Biochemist: The target is a bacterial carrier domain-containing protein: MHDQLLALITGVVEELNERRSEKIPTEDLPGVVLYGDAGVFDSMHLVNFLALVEEALEDEFDVEISLTSEKAVSRRVSPFSSVRRLIDFIDEEMRLAAAS

The starting binder is a nanobody: DVQLVESGGGLVQPGGSLRLSCAASESLSSFNSMAWYRQGPGEQRELVAVITRGGSANYADSVKGRFTISRDNAKNMVYLLMSNLRPEDTAVYYCNRGSKDPWGQGTQVTVSS

In silico complex, binder last:
């Protein structure tokens, strides 16, 4: 599942990079910081990025996962501290949805 | 495919106001966010404002306090209320579901004396 989620997120990043002057690096995408002092996004661009990921998840896996909910933003360890952390969060949410 | 039609642009004096509208061909409730972009002459499209399905809004620093994004899911409409307009706000404005093809024709906003 992690490989599929990484491929999905890579696709979103590549789409954004078509319109960015400063490209988000994809060589070690899991290590990329999404938000914060070293992050590639300010809050507005993060929300837009997360919305694109949410839509890609619905398109690819037919799942509805909120990445901007209180559940996501109130976590003690932020899922936006890296792409790897975001993938872990999504994978866990998908596993919980499937188990119910 | 979703069709998005922007309207409400025009010529306005500095300090003036406009309200842009975006009509969607499908229910907005199926989109996780909607956004307004703008593109000035010879420039790349830039993100101006985002509104989530839940109604939370975020803005580019250049427009904070002057622009308000809103959505009316019952009417399948997204709006951008622009106030205290400046010449640098001159651009073609587009709505979109997070920078995805296809794009609409846009609506021209020109701020000039």
């Amino acid at each position: 599942m992690h490989d599929q989620l990484l491929a999905l997120i890579t696709g979103v990043v590549e789409e954004l990079n078509e319109r960015r002057s400063e490209k988000i690096p994809t060589e070690d995408l899991p290590g990329v910081v999404l938000y914060g002092d070293a992050g590639v996004f300010d809050s507005m661009h993060l929300v837009n990025f997360l919305a694109l990921v949410e839509e890609a998840l619905e398109d690819e896996f037919d799942v509805e996962i909120s990445l901007t909910s209180e559940k996501a933003v109130s976590r003690r360890v932020s899922p936006f501290s890296s792409v790897r952390r975001l993938i872990d969060f999504i994978d866990e949410e998908m596993r919980l949805a499937a188990a119910s | 495919d979703v069709q998005l039609v922007e309207s409400g642009g025009g010529l306005v004096q500095p300090g003036g106001s406009l309200r842009l509208s975006c009509a969607a061909s499908e229910s907005l409730s199926s989109f996780n966010s909607m956004a307004w972009y703008r593109q000035g002459p010879g420039e790349q499209r830039e993100l101006v404002a985002v509104i989530t399905r839940g109604g939370s809004a975020n803005y580019a620093d250049s427009v904070k306090g002057r622009f308000t994004i809103s959505r009316d899911n019952a009417k399948n409409m997204v709006y951008l209320l622009m106030s205290n307009l400046r010449p640098e706000d001159t651009a073609v404005y587009y709505c979109n579901r997070g920078s995805k093809d296809p794009w609409g024709q846009g609506t021209q906003v020109t701020v000039s004396s």

Where is the site?

Structural biologist: Mainly on the target's helices, around E15 to R19 and M44 to E58, with nearby loops. Every structure and binding outcome here is predicted by computation, not measured. Nanobody numbering is sequential, and the starting design has no reliable pose.

Biochemist: Which way does affinity move with S30R and R97K?

Structural biologist: Downward, in the prediction. These changes, in CDR1 and CDR3, leave the pose unresolved, so contacts offer no explanation.

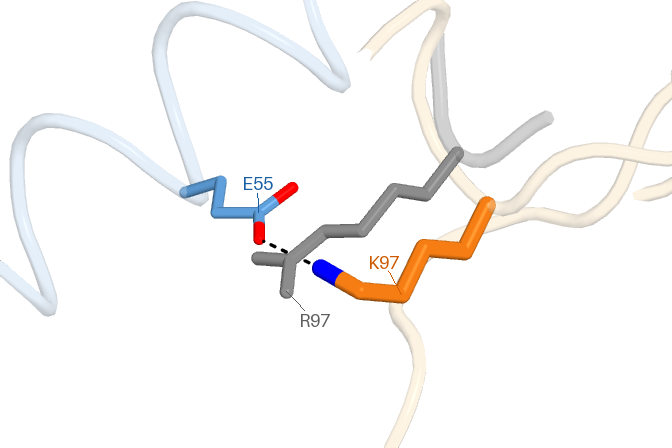
Binder change R97K near target E55, with the old side chain gray, the new one orange and target residues blue. Each close-up shows one of several predicted models, with close polar atoms joined by dashes; only those that persist from model to model count as bonds in the text.

Biochemist: Would S33V with S99Q beat the starting design?

Structural biologist: Most likely, by a wide predicted margin. A defined pose appears. In CDR1, V33 rests on target A51, while in CDR3, Q99 lies against target L16 and R19 and hydrogen-bonds to the L16 backbone. Both plausibly offer more packing surface than serine. This becomes the current lead.

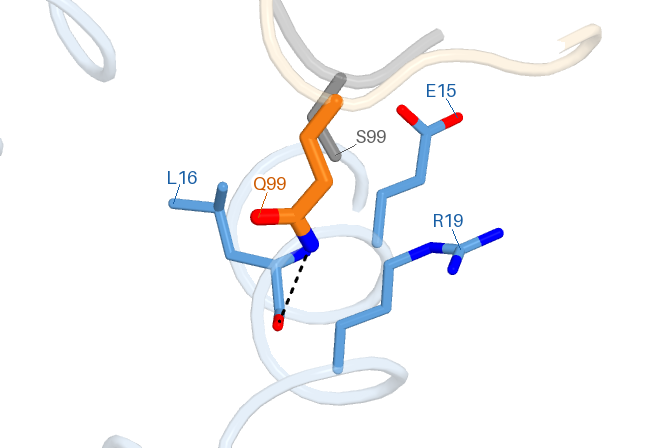
Binder change S99Q with target E15, L16 and R19.

Biochemist: If we add S30R and R97Y, do we lose affinity?

Structural biologist: Yes, predicted affinity falls. Tyrosine cannot replace R97's salt bridge to target E55, and R30 finds no lasting partner. Binder N32 and Q99 also lose hydrogen bonds to target E55 and L16, respectively. Neither change stays.

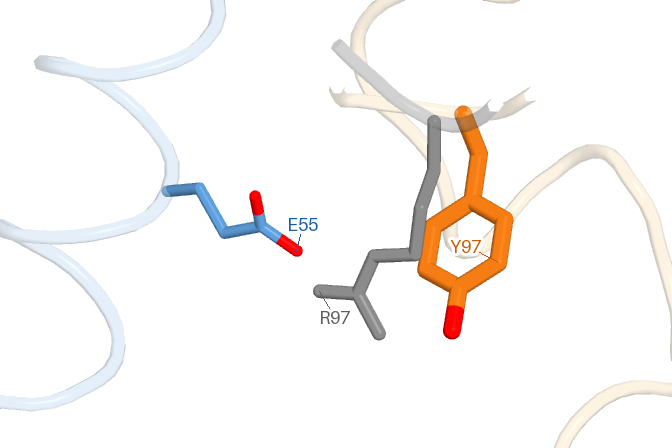
Binder change R97Y with target E55.

Biochemist: F31L with R97T: good or bad for binding?

Structural biologist: Bad; predicted binding drops sharply. F31 only grazes target E55 and R97 pairs with it, but with both replaced, no dependable pose remains. I can't separate their effects.

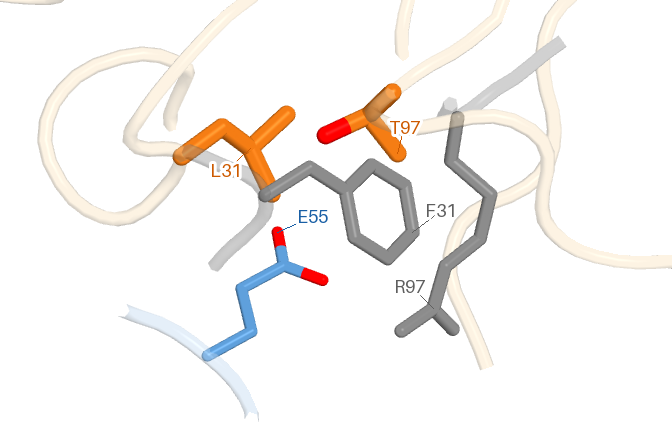
Binder changes R97T and F31L with target E55.

Biochemist: Is binding diminished with V50L, R53Q and Y59H in CDR2?

Structural biologist: Yes, in the model. L50 adds target N48 to valine's contacts with M44 and V47, and H59, like tyrosine, just brushes M44. But neutral Q53 gives up the salt bridge to target E58, and binder N58 and A60 lose contact with target S43 and M44, respectively. Those losses may outweigh the added packing.

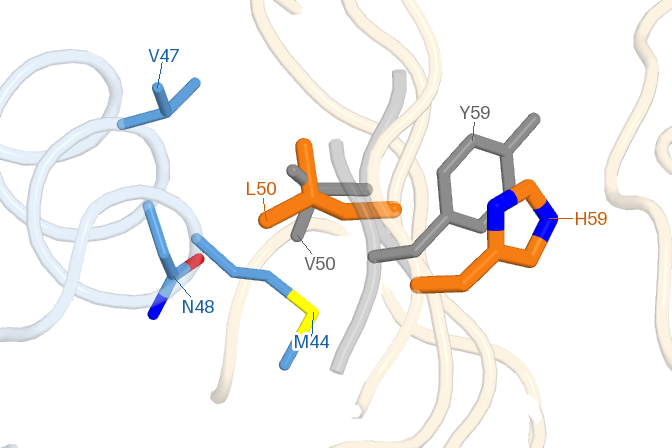
Binder changes V50L and Y59H with target M44, V47 and N48.

Biochemist: Where does affinity go with S30K, N58A and Q99F?

Structural biologist: Predicted affinity goes down. Position 30 still only skims target E55. A58 keeps packing on target M44 but loses asparagine's hydrogen bonds to S43 and M44. F99 contacts target R19 yet lets go of L16, whose backbone its ring cannot hydrogen-bond to. The current lead stands.

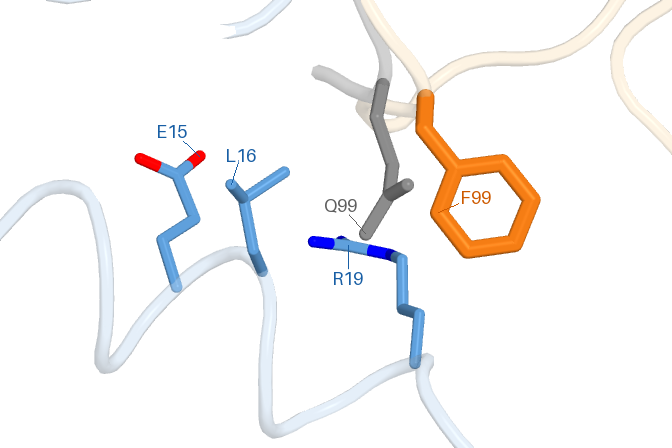
Binder change Q99F with target E15, L16 and R19.

Biochemist: Would N32Y with Q99D outdo the current lead?

Structural biologist: Yes, it is predicted to. Where N32 packs on target A51 and E55, the larger Y32 also covers E54 and E58, trading a hydrogen bond to E54 for one to E58. D99 gives up the hydrogen bond to target L16 but forms a salt bridge with R19. Wider coverage and charge pairing could both help, and both changes carry forward.

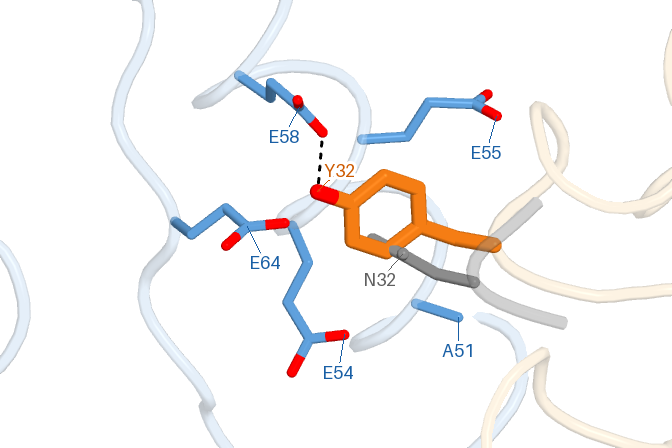
Binder change N32Y with target A51, E54, E55, E58 and E64.

Biochemist: Do Y32T, Y59F and D101E cost us affinity?

Structural biologist: No, predicted affinity is about the same. T32 loses target E58 but hydrogen-bonds to the A51 backbone. F59 still hardly meets target M44. E101 keeps the salt bridge to target R19 without aspartate's closeness to the like-charged E18. The trades may cancel, and the current lead stays.

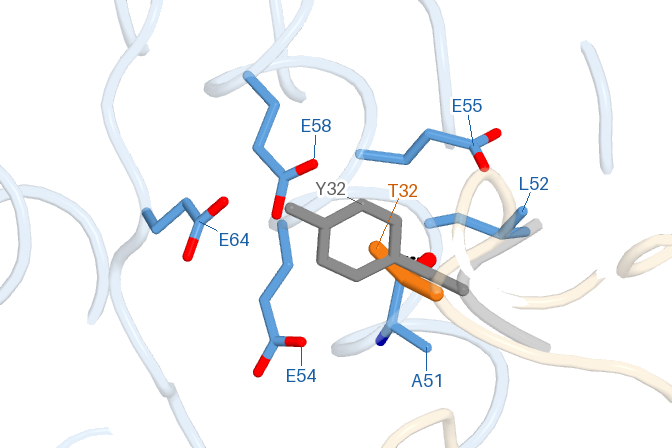
Binder change Y32T with target A51, L52, E54, E55, E58 and E64.

Biochemist: Are S30K, S56I and N58A a good idea?

Structural biologist: Good; modelled affinity rises, and this becomes the current lead. K30 remains peripheral. I56 lightly touches target T68, which serine does not reach, and binder T52 now packs there too. A58 trades the hydrogen bond to target S43 for packing on V47 alongside M44. Nonpolar contact seems to compensate, even with binder R53's salt bridge gone. S30K and N58A also appear in an earlier weaker design, so context matters.

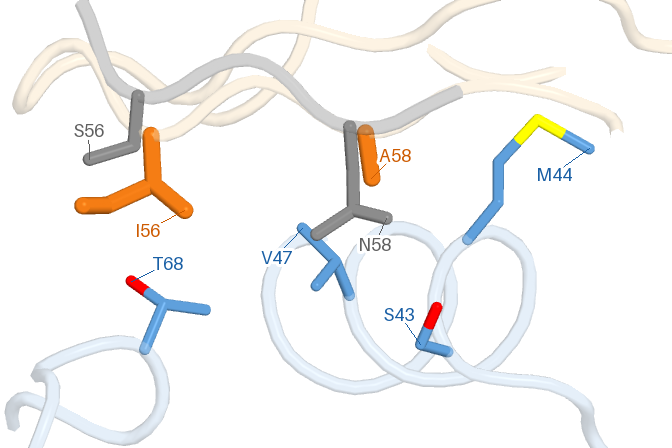
Binder changes N58A and S56I with target S43, M44, V47 and T68.

Biochemist: Do Y32N, A57T and D99F weaken binding?

Structural biologist: Yes, the prediction is weaker. N32 makes hydrogen bonds but no longer packs on target E58, and position 57 has no stable contact either way. F99 lies against target L16 and R19 without aspartate's salt bridge. Both designs with F99 fall short, suggesting a preference for something polar there.

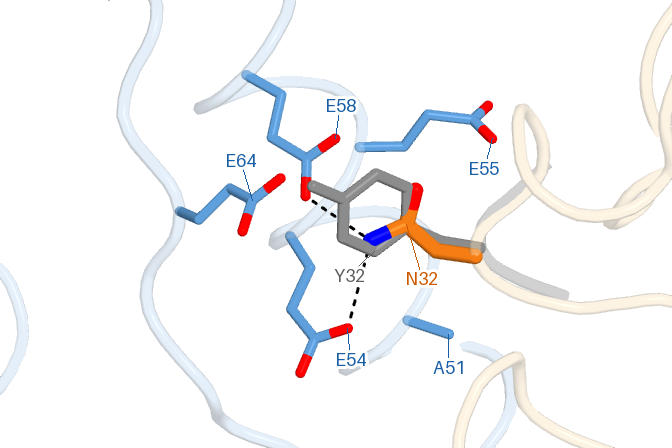
Binder change Y32N with target A51, E54, E55, E58 and E64.

Biochemist: Which direction does affinity take with K30R, Y59W and K100N?

Structural biologist: Downward, as computed. The bulkier residues at 30 and 59 remain marginal. N100 only grazes target E15 and L52, whereas lysine forms a salt bridge with E55. Losing that charge beside an acidic surface is the likeliest cause.

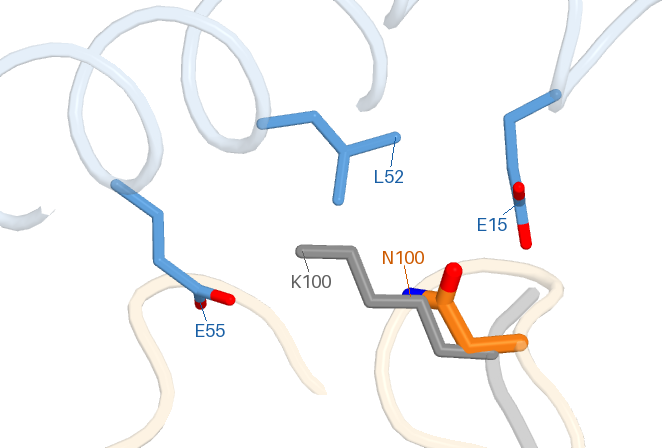
Binder change K100N with target E15, L52 and E55.

Biochemist: Would V33S, R53K and A58N beat the current lead?

Structural biologist: Probably not; predicted binding falls far short. S33 and N58 hydrogen-bond to target N48 and S43, respectively, and K53 pairs with target E58. But valine's packing on target A51 and L52 goes, as does alanine's on V47, and binder L47, V50 and T52 lose contacts too. The polar bonds apparently cannot repay that lost packing.

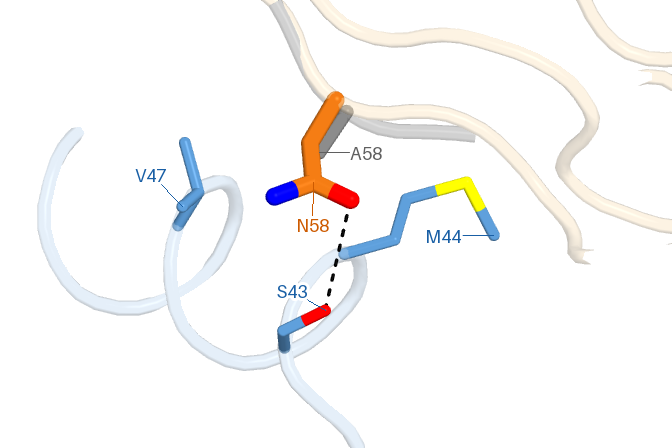
Binder change A58N with target S43, M44 and V47.

Biochemist: If we make Y32F and R97G, do we lose affinity?

Structural biologist: No, it is predicted to hold about level. F32 covers the same target residues without the hydrogen bond to E58. G97 loses the salt bridge to target E55, while binder R53 regains one to E58, perhaps compensating. So R97 is dispensable in this setting, though the current lead keeps both original residues.

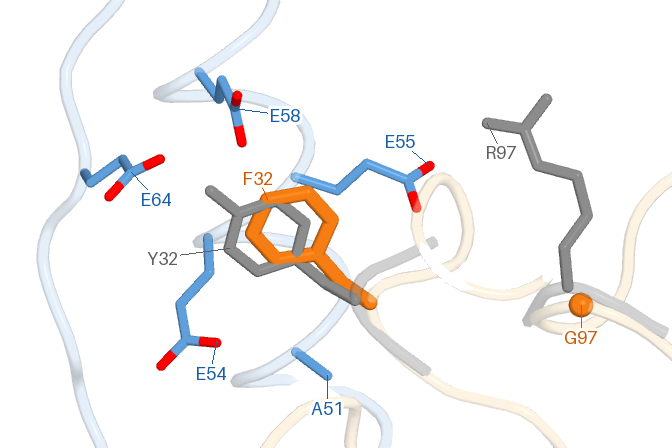
Binder changes Y32F and R97G with target A51, E54, E55, E58 and E64.

Biochemist: R53K, A57T and D99N: good or bad?

Structural biologist: Good; expected affinity rises, and all three carry forward. K53 only brushes target E58, and T57 has no regular partner. N99 surrenders the salt bridge to target R19 but packs on both L16 and R19, while binder G98 gains a backbone hydrogen bond to target N48. CDR3 may sit better, though no change is tested alone.

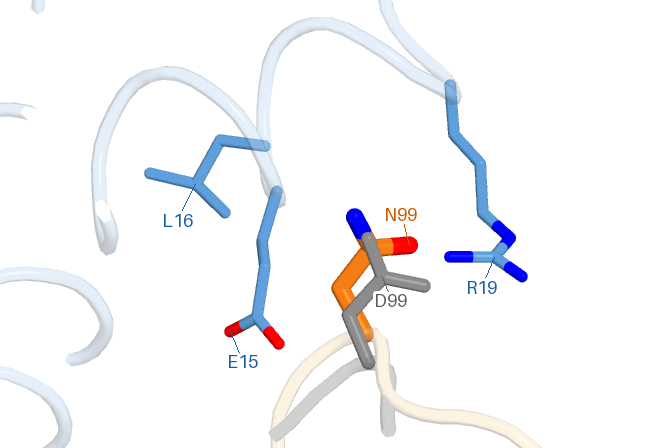
Binder change D99N with target E15, L16 and R19.

Biochemist: Is binding diminished with F31R, V50S and A58L?

Structural biologist: Yes, greatly, in the prediction. R31 gains a salt bridge to target E55, and L58 reaches V47 as well as M44. But S50 swaps valine's packing on target M44, V47 and N48 for a hydrogen bond to N48, and binder L47, A60 and G98 lose contacts. Disrupting this hydrophobic patch is a plausible cause.

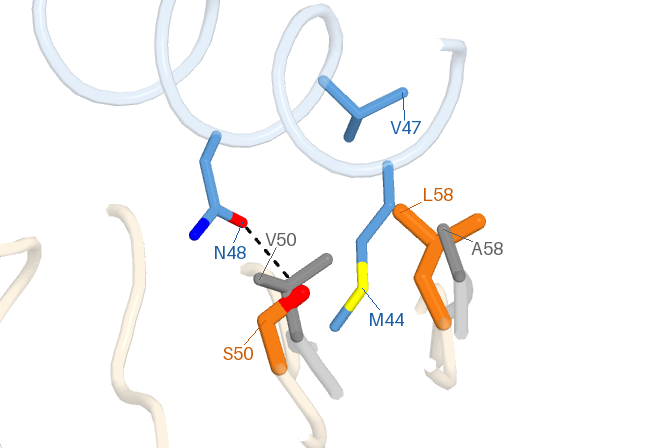
Binder changes V50S and A58L with target M44, V47 and N48.

Biochemist: How does affinity move with N99E and D101E?

Structural biologist: Downward, by prediction. E99 forms a salt bridge with target R19 but leaves L16, E101 loses aspartate's bridge to R19, and binder G98's hydrogen bond disappears. The two glutamates may compete for one arginine.

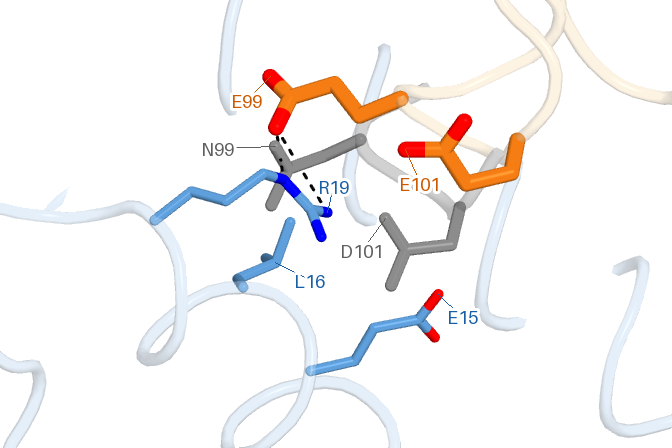
Binder changes N99E and D101E with target E15, L16 and R19.

Biochemist: Which design is best overall?

Structural biologist: The one carrying S30K, N32Y, S33V, R53K, S56I, A57T, N58A and S99N. It has a confident modelled interface and is predicted to bind far better than the start: DVQLVESGGGLVQPGGSLRLSCAASESLSKFYVMAWYRQGPGEQRELVAVITKGGITAYADSVKGRFTISRDNAKNMVYLLMSNLRPEDTAVYYCNRGNKDPWGQGTQVTVSS

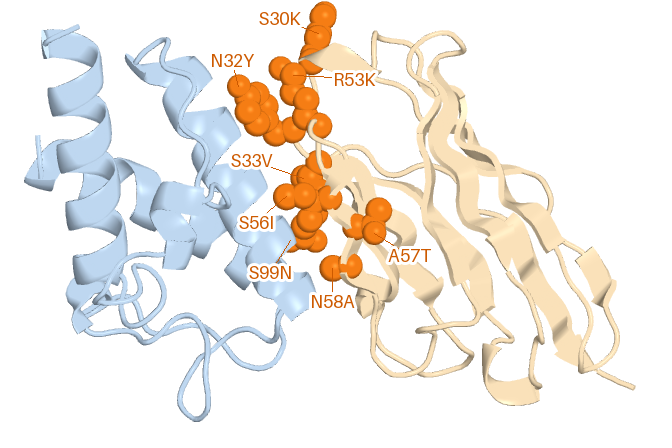
The final complex, with the target pale blue, the binder pale orange and side chains that differ from the start as orange spheres.

Biochemist: So what does this target want?

Structural biologist: The predictions favor a nonpolar center. Binder V33 covers target A51 and L52, while V50, A58 and framework residues L47 and A60 gather around target M44. Binder I56 extends the packing to target T68.

Around that center, they favor an aromatic ring at binder 32 across target A51 to E58, though threonine is tolerated in one combination. Positive binder residues at 100 and, less strictly, 97 meet target E55. Binder D101 pairs with target R19, and a polar residue at 99, asparagine in the best design, lies against L16 and R19.

The combinations tried argue against serine at binder 33 or 50, phenylalanine at 99, neutralizing K100, and glutamates at both 99 and 101. Above all, the predictions discourage trading central packing for extra hydrogen bonds or salt bridges.